The starting design is a nanobody that lies across the helices of its target, the phage tail assembly chaperone protein (TAC) from Peptococcus. All structures here are predicted, and every effect on binding is a computational judgment of a modelled interface, not a measurement.

Target: MKTIELKKSTLEFDIAGTTYTIDLADEQIKKYLTFLENLTADGQLLAERQDAAVVEDSRDMIIQAFDVFFGEGSGKNLYDTCGRSAYVALDVLAQVVDELTAHIGDTASARFNKYLGK

Starting nanobody: QVQLQESGGGLVQAGDSLRLSCTTSGSIFSIFATGWFRQAPGEEREFGASISLLGRTNYADSVKGRFTISRDNAKNTVYLQMNSLKAEDTAVYYCAAIKYLRGLFGPEYDYWGQGTQVTVSS

Residues are numbered sequentially along each chain, without an antibody numbering scheme. In the binder's CDR1, Phe29 rests against target Leu33, Ile104, Gly105 and Ala108, and Phe32 covers Glu37, Thr40 and Ala41. In CDR2, Ser52, the Leu54 backbone and Arg56 converge on target Glu37. In CDR3, Lys99 pairs with target Asp98, while Tyr100, Leu101, Leu104 and Phe105 spread over a largely nonpolar surface that includes target Leu36, Leu39, Met61, Leu90, Leu93, Ala94 and Val97. Each mutation below is made in the binder, on the best design so far, and judged against it.

## Design 1: leucine at 56

The mutation p.Arg56Leu is predicted to give a worse binder. In CDR2, Arg56 forms a salt bridge with target Glu37, hydrogen bonds to Asn38 and touches Ala41. The variant cannot be placed reliably on the target. A greasy side chain may be a poor neighbor for these polar groups, and arginine stays.

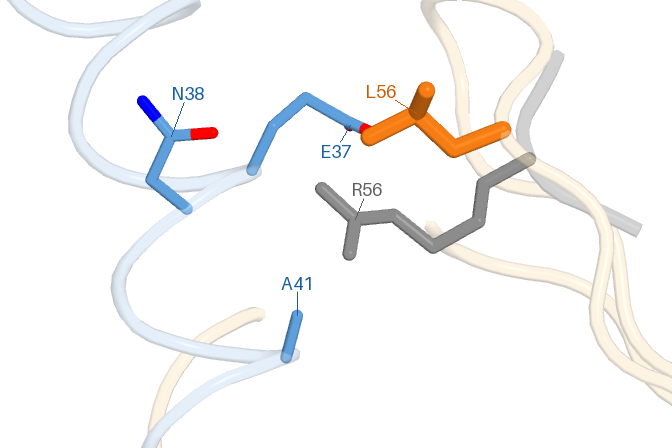
The p.Arg56Leu site with target Glu37, Asn38 and Ala41, showing the old side chain in gray, the new one in orange and target residues in blue. Here and below, any dashes link polar atoms that lie close in one sampled model; the text counts only contacts that most of the models share.

## Design 2: arginine at 104

Bearing p.Leu104Arg, the nanobody is expected to bind less strongly. Leu104 of CDR3 lies against target Gly43, Met61 and Leu90, whereas the arginine variant has no dependable binding geometry. Burying a charge on this nonpolar patch is probably costly, and the mutation is dropped.

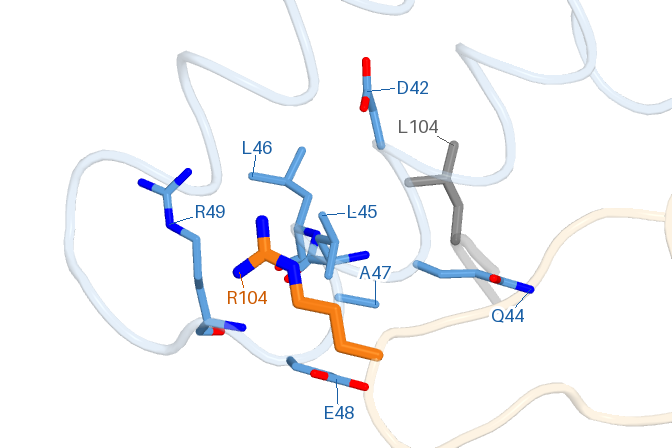
The p.Leu104Arg variant overlaid on the earlier pose, beside the target stretch from Gln44 to Arg49.

## Design 3: proline at 101

The mutation p.Leu101Pro likely makes a looser binder in the model. Leu101 of CDR3 reaches among target Leu39, Leu93, Ala94 and Val97, and its backbone hydrogen bonds to Thr40. With proline, the complex becomes uncertain. Its ring has less reach and restricts the backbone, either of which could unseat the loop. Leucine remains.

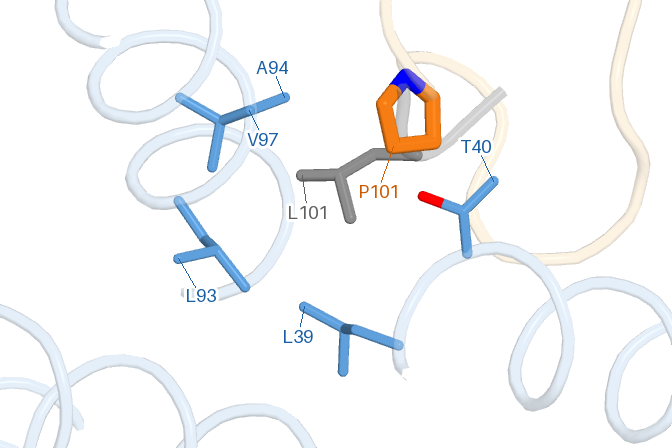
The p.Leu101Pro variant overlaid on the earlier pose, with target Leu39, Thr40, Leu93, Ala94 and Val97.

## Design 4: phenylalanine at 104

On the computed evidence, p.Leu104Phe is a gain for binding. The new ring keeps leucine's contacts with target Gly43 and Leu90 and trades Met61 for Leu39. A broad, flat hydrophobic group plausibly covers this patch more fully, especially over a glycine, which has no side chain to obstruct it. This becomes the best design so far.

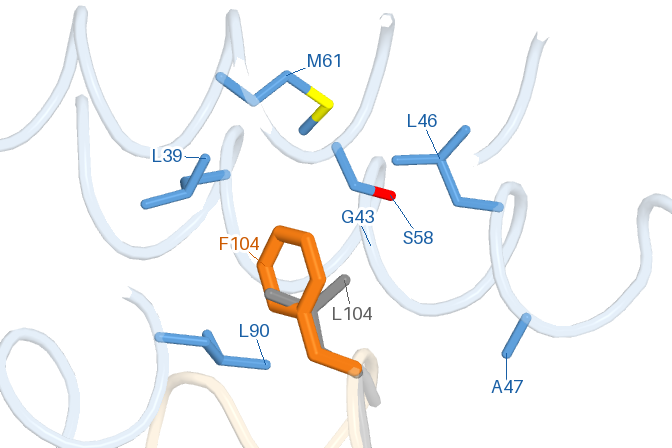
The p.Leu104Phe site with target Leu39, Gly43, Met61 and Leu90.

## Design 5: tyrosine at 101

In brief, the prediction for p.Leu101Tyr is much worse. Leucine's fit among target Leu39, Leu93, Ala94 and Val97 gives way to an unresolved arrangement. This pocket may be too tight for a rigid ring and too nonpolar for its hydroxyl, so the mutation is discarded.

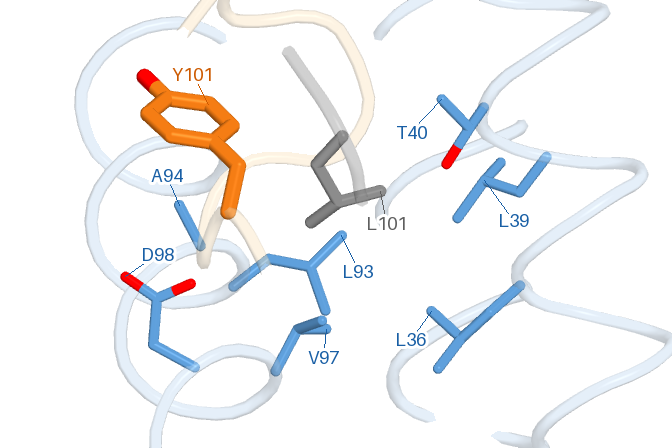
The p.Leu101Tyr variant overlaid on the earlier pose, with target Leu39, Thr40, Leu93, Ala94 and Val97.

## Design 6: valine at 29

The mutation p.Phe29Val is predicted to yield a poorer binder. In CDR1, valine still meets target Ile104 and Gly105 and picks up Thr101, but it loses Leu33 and Ala108. The shorter side chain appears unable to span the surface that the ring covers. Phenylalanine is kept.

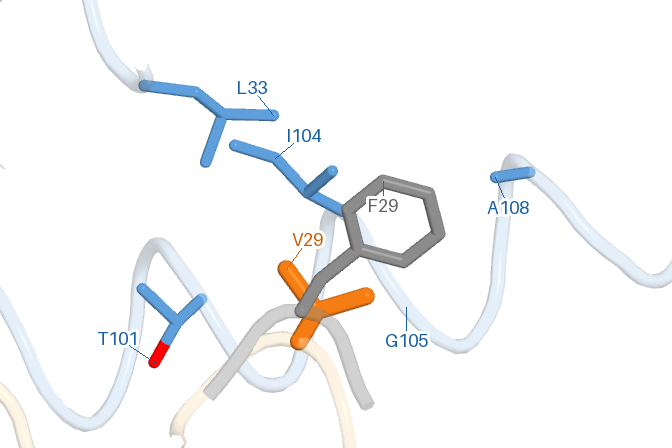
The p.Phe29Val site with target Leu33, Thr101, Ile104, Gly105 and Ala108.

## Design 7: leucine at 56, with Phe104

Carrying p.Arg56Leu on the Phe104 background, the nanobody is expected to bind far less strongly. Here Arg56 contributes only a hydrogen bond to target Asn38, yet leucine again leaves the binder without a trustworthy placement. The cost therefore seems to involve more than a missing salt bridge, and the mutation is set aside.

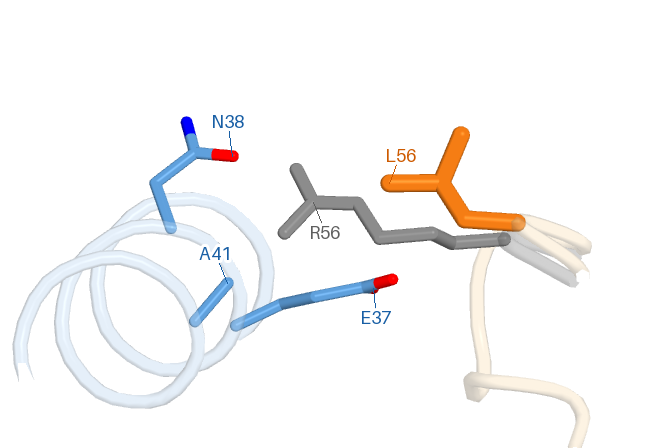
The p.Arg56Leu variant overlaid on the earlier pose, near target Glu37, Asn38 and Ala41.

## Design 8: serine at 56

As modelled, p.Arg56Ser makes the binder neither appreciably tighter nor looser. Serine gives up the bond to target Asn38 and makes no lasting contact of its own. Elsewhere, binder Phe104 gains target Leu46, Ser58 and Met61, while binder Arg102 loses a salt bridge with Asp98. Arginine's contact thus looks dispensable, suggesting that leucine's trouble lies in its own greasiness or shape. With no clear gain, Arg56 stays.

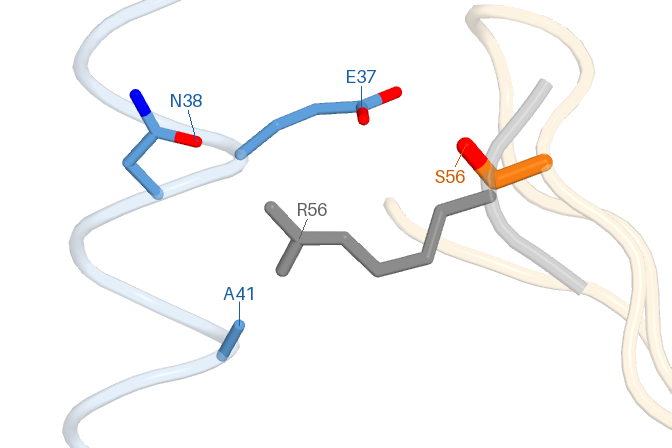
The p.Arg56Ser site with target Glu37, Asn38 and Ala41.

## Design 9: arginine at 103

The calculations make p.Gly103Arg a loss for binding. Gly103 of CDR3 only grazes target Thr40, Gly43, Gln44 and Ala47. Arginine leans against Gln44 but finds no charged partner, and its neighbor Arg102 loses the salt bridge with target Asp98. The added contact apparently does not repay the cost of accommodating a long, charged side chain. Glycine is retained.

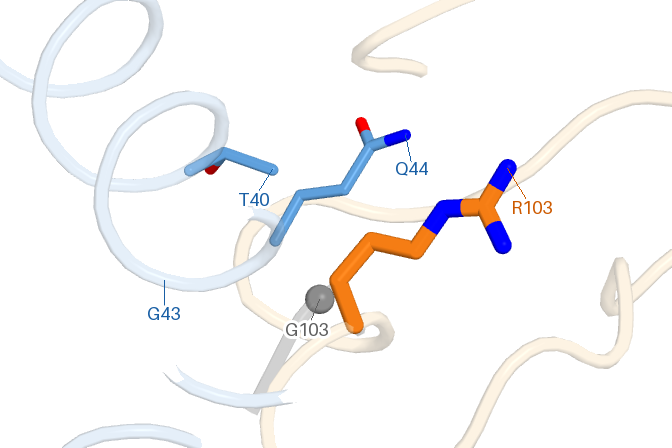
The p.Gly103Arg site with target Thr40, Gly43 and Gln44.

## Design 10: histidine at 52

The computed verdict on p.Ser52His is much worse. Ser52 of CDR2 sits against target Glu37 and hydrogen bonds to it, while the histidine variant has no convincing docked position. Histidine can also donate a hydrogen bond, but its ring probably crowds a space suited to a small hydroxyl. Serine stays.

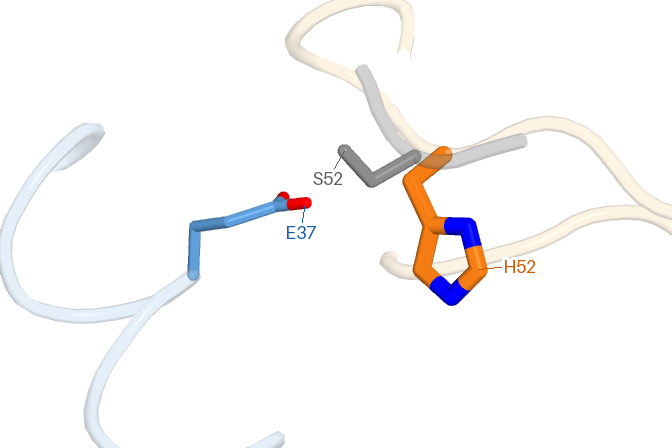
The p.Ser52His site with target Glu37.

## Design 11: tryptophan at 99

The mutation p.Lys99Trp is predicted to give a far worse binder. Lys99 of CDR3 forms a salt bridge with target Asp98, and with tryptophan the model cannot settle on a complex. The mutation removes a complementary charge and adds bulk, and either could be responsible. Lysine is kept.

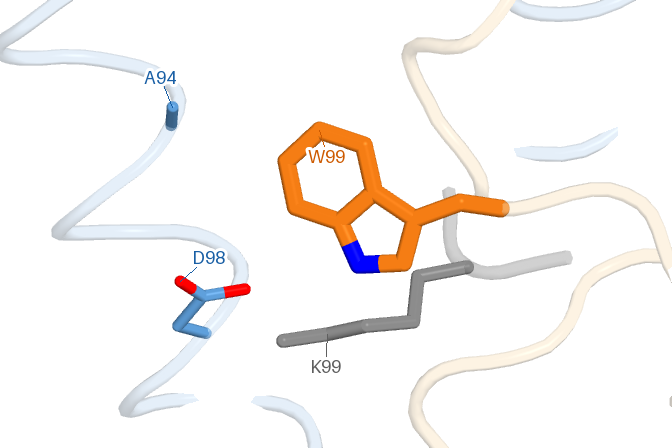
The p.Lys99Trp site with target Ala94 and Asp98.

## Design 12: glycine at 104

With p.Phe104Gly, the nanobody is expected to bind much more weakly. The ring that covers target Leu39, Gly43 and Leu90 is gone, and the binder's position becomes doubtful. Glycine presumably leaves the patch bare and the loop more flexible. Phenylalanine remains.

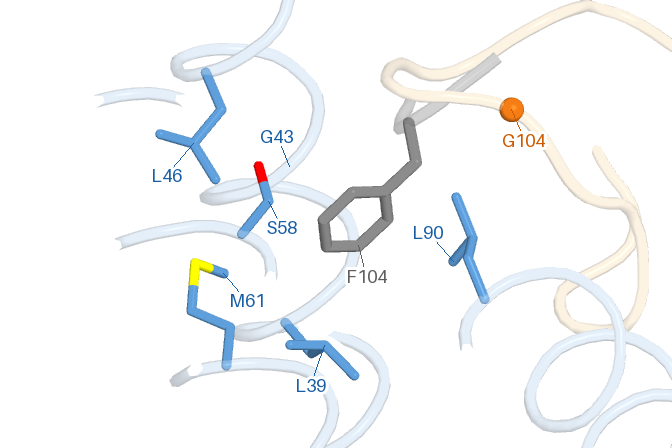
The p.Phe104Gly variant overlaid on the earlier pose, with target Leu39, Gly43, Met61 and Leu90.

## Design 13: leucine at 100

The mutation p.Tyr100Leu likely makes a tighter binder, according to the model. In CDR3, tyrosine touches target Leu36, Glu37 and Thr101, whereas leucine keeps Leu36 and reaches Val97. Binder Ser27 now hydrogen bonds to the backbone of target Thr101, binder Phe29 also meets Thr101, and binder Leu53 meets target Leu33. The Arg56 bond to target Asn38 and the Arg102 salt bridge with Asp98 disappear. A smaller aliphatic group may suit this nonpolar spot and let the other loops settle closer. Leu100 joins Phe104 in the best design so far.

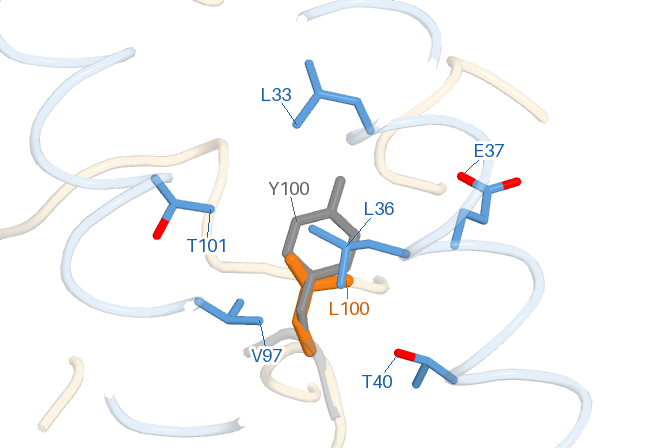
The p.Tyr100Leu site with target Leu36, Glu37, Val97 and Thr101.

## Design 14: glycine at 101

Judged by the prediction, p.Leu101Gly is a heavy loss for binding. Glycine offers nothing to target Leu39, Leu93, Ala94 or Val97, and no reliable complex emerges. It could in principle keep the backbone bond to Thr40, so the side chain appears to matter. Together with proline and tyrosine, this points to a pocket that needs leucine's size and shape, and Leu101 stays.

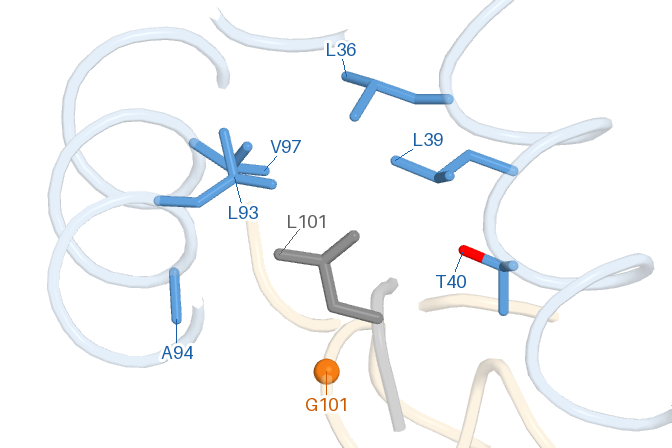
The p.Leu101Gly variant overlaid on the earlier pose, with target Leu39, Thr40, Leu93, Ala94 and Val97.

## Design 15: leucine at 103

In a word, the prediction for p.Gly103Leu is better. Gly103 at this stage has a backbone hydrogen bond with target Gln44; leucine instead rests against Thr40 and Gly43. The binder's Arg102 backbone now bonds to Gln44, and its Phe104 backbone to that of Gly43. Binder Leu100 loses target Val97, and Leu101 and Phe104 lose Leu39. Unlike arginine, leucine adds bulk without charge, which may help seat the loop along the helix. The mutation is carried forward with Leu100 and Phe104.

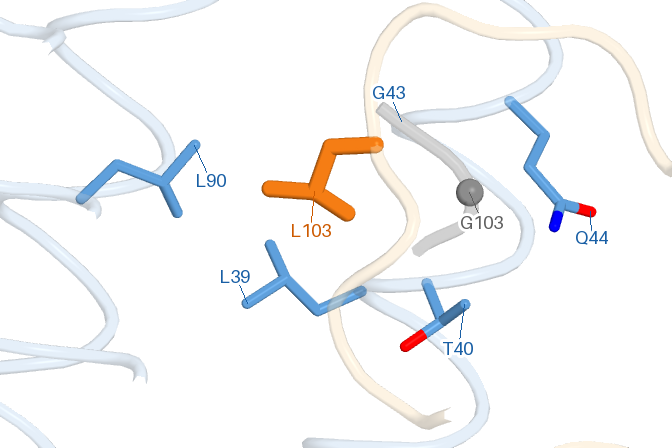
The p.Gly103Leu site with target Leu39, Thr40, Gly43 and Gln44.

## Design 16: leucine at 104

The reversion p.Phe104Leu is predicted to give a much poorer binder. Phenylalanine now lies against target Gly43, Leu46 and Ser58, besides its backbone bond to Gly43, while leucine reaches only Leu90. The Arg102 backbone also releases target Gln44, and Leu103 loses Thr40. The ring seems to hold this whole stretch of CDR3 in place, and it is retained.

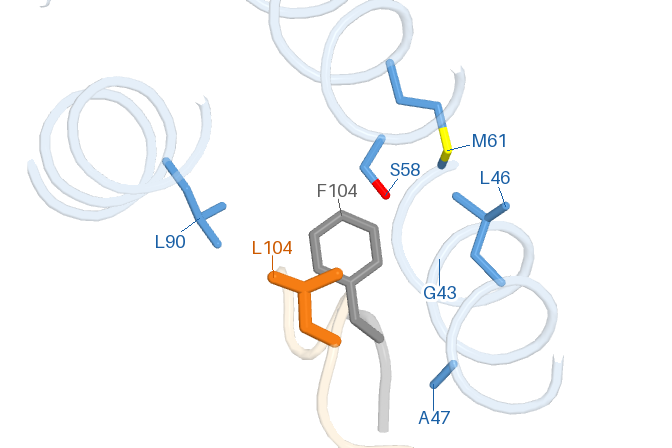
The p.Phe104Leu site with target Gly43, Leu46, Ser58 and Leu90.

## Design 17: tyrosine at 30

Bearing p.Ser30Tyr, the nanobody is expected to bind far less strongly. Ser30 of CDR1 merely brushes target Thr101, yet the tyrosine variant has no credible placement. So slight a contact does not explain the result, though the ring may simply lack room. Serine stays.

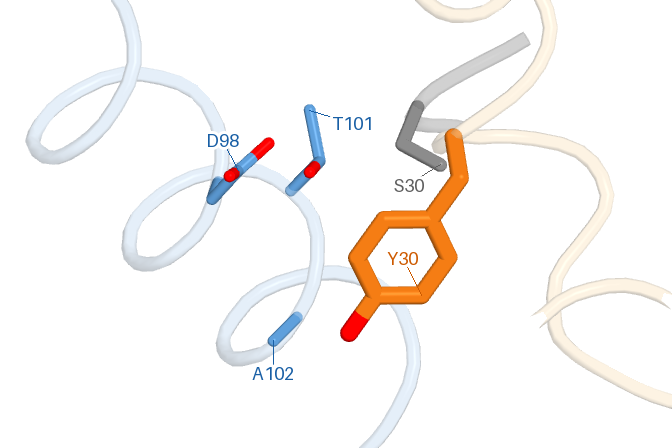
The p.Ser30Tyr site with target Asp98, Thr101 and Ala102.

## The resulting nanobody

The best design overall is design 15, p.Tyr100Leu/p.Gly103Leu/p.Leu104Phe. Its interface is modelled with confidence, and it is predicted to bind far better than the starting nanobody.

Final sequence: QVQLQESGGGLVQAGDSLRLSCTTSGSIFSIFATGWFRQAPGEEREFGASISLLGRTNYADSVKGRFTISRDNAKNTVYLQMNSLKAEDTAVYYCAAIKLLRLFFGPEYDYWGQGTQVTVSS

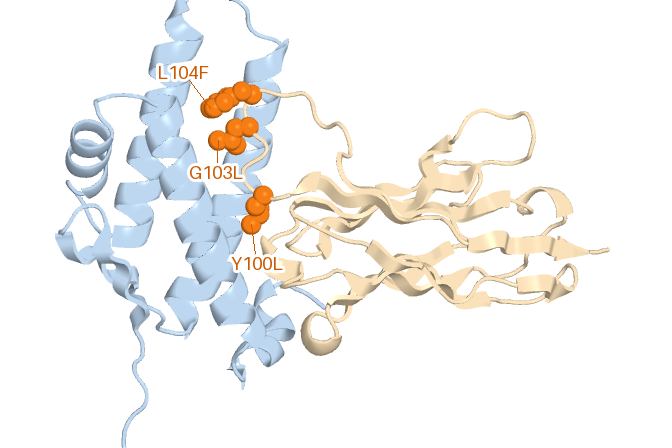
The whole final complex, with the target in pale blue, the binder in pale orange and the side chains changed from the start as orange spheres.

## What the target asks of a binder

The predictions favor a hydrophobic CDR3 with side chains matched to each site. Binder Leu101 fits against target Leu93, Ala94 and Val97, and Phe104 covers Gly43, Leu46 and Ser58. Leucine is preferred to tyrosine at 100, beside target Leu36, and to glycine or arginine at 103, over Thr40 and Gly43. Backbone hydrogen bonds to target Thr40, Gly43 and Gln44 accompany this packing. In CDR1, a large hydrophobic group such as Phe29 is favored for spanning target Leu33 and Ile104.

At the acidic sites, the predictions favor keeping binder Lys99 opposite target Asp98 and the small Ser52 beside Glu37. Position 56 accepts arginine, which pairs with Glu37 in the final model, and tolerates serine where tested. Binder Phe32, Leu53 and Leu54 also surround Glu37, though their contributions are untested.

The changes to avoid, by these predictions, are arginine at 103 or 104, glycine or leucine at 104, proline, glycine or tyrosine at 101, valine at 29, leucine at 56, and bulky rings at 30, 52 or 99.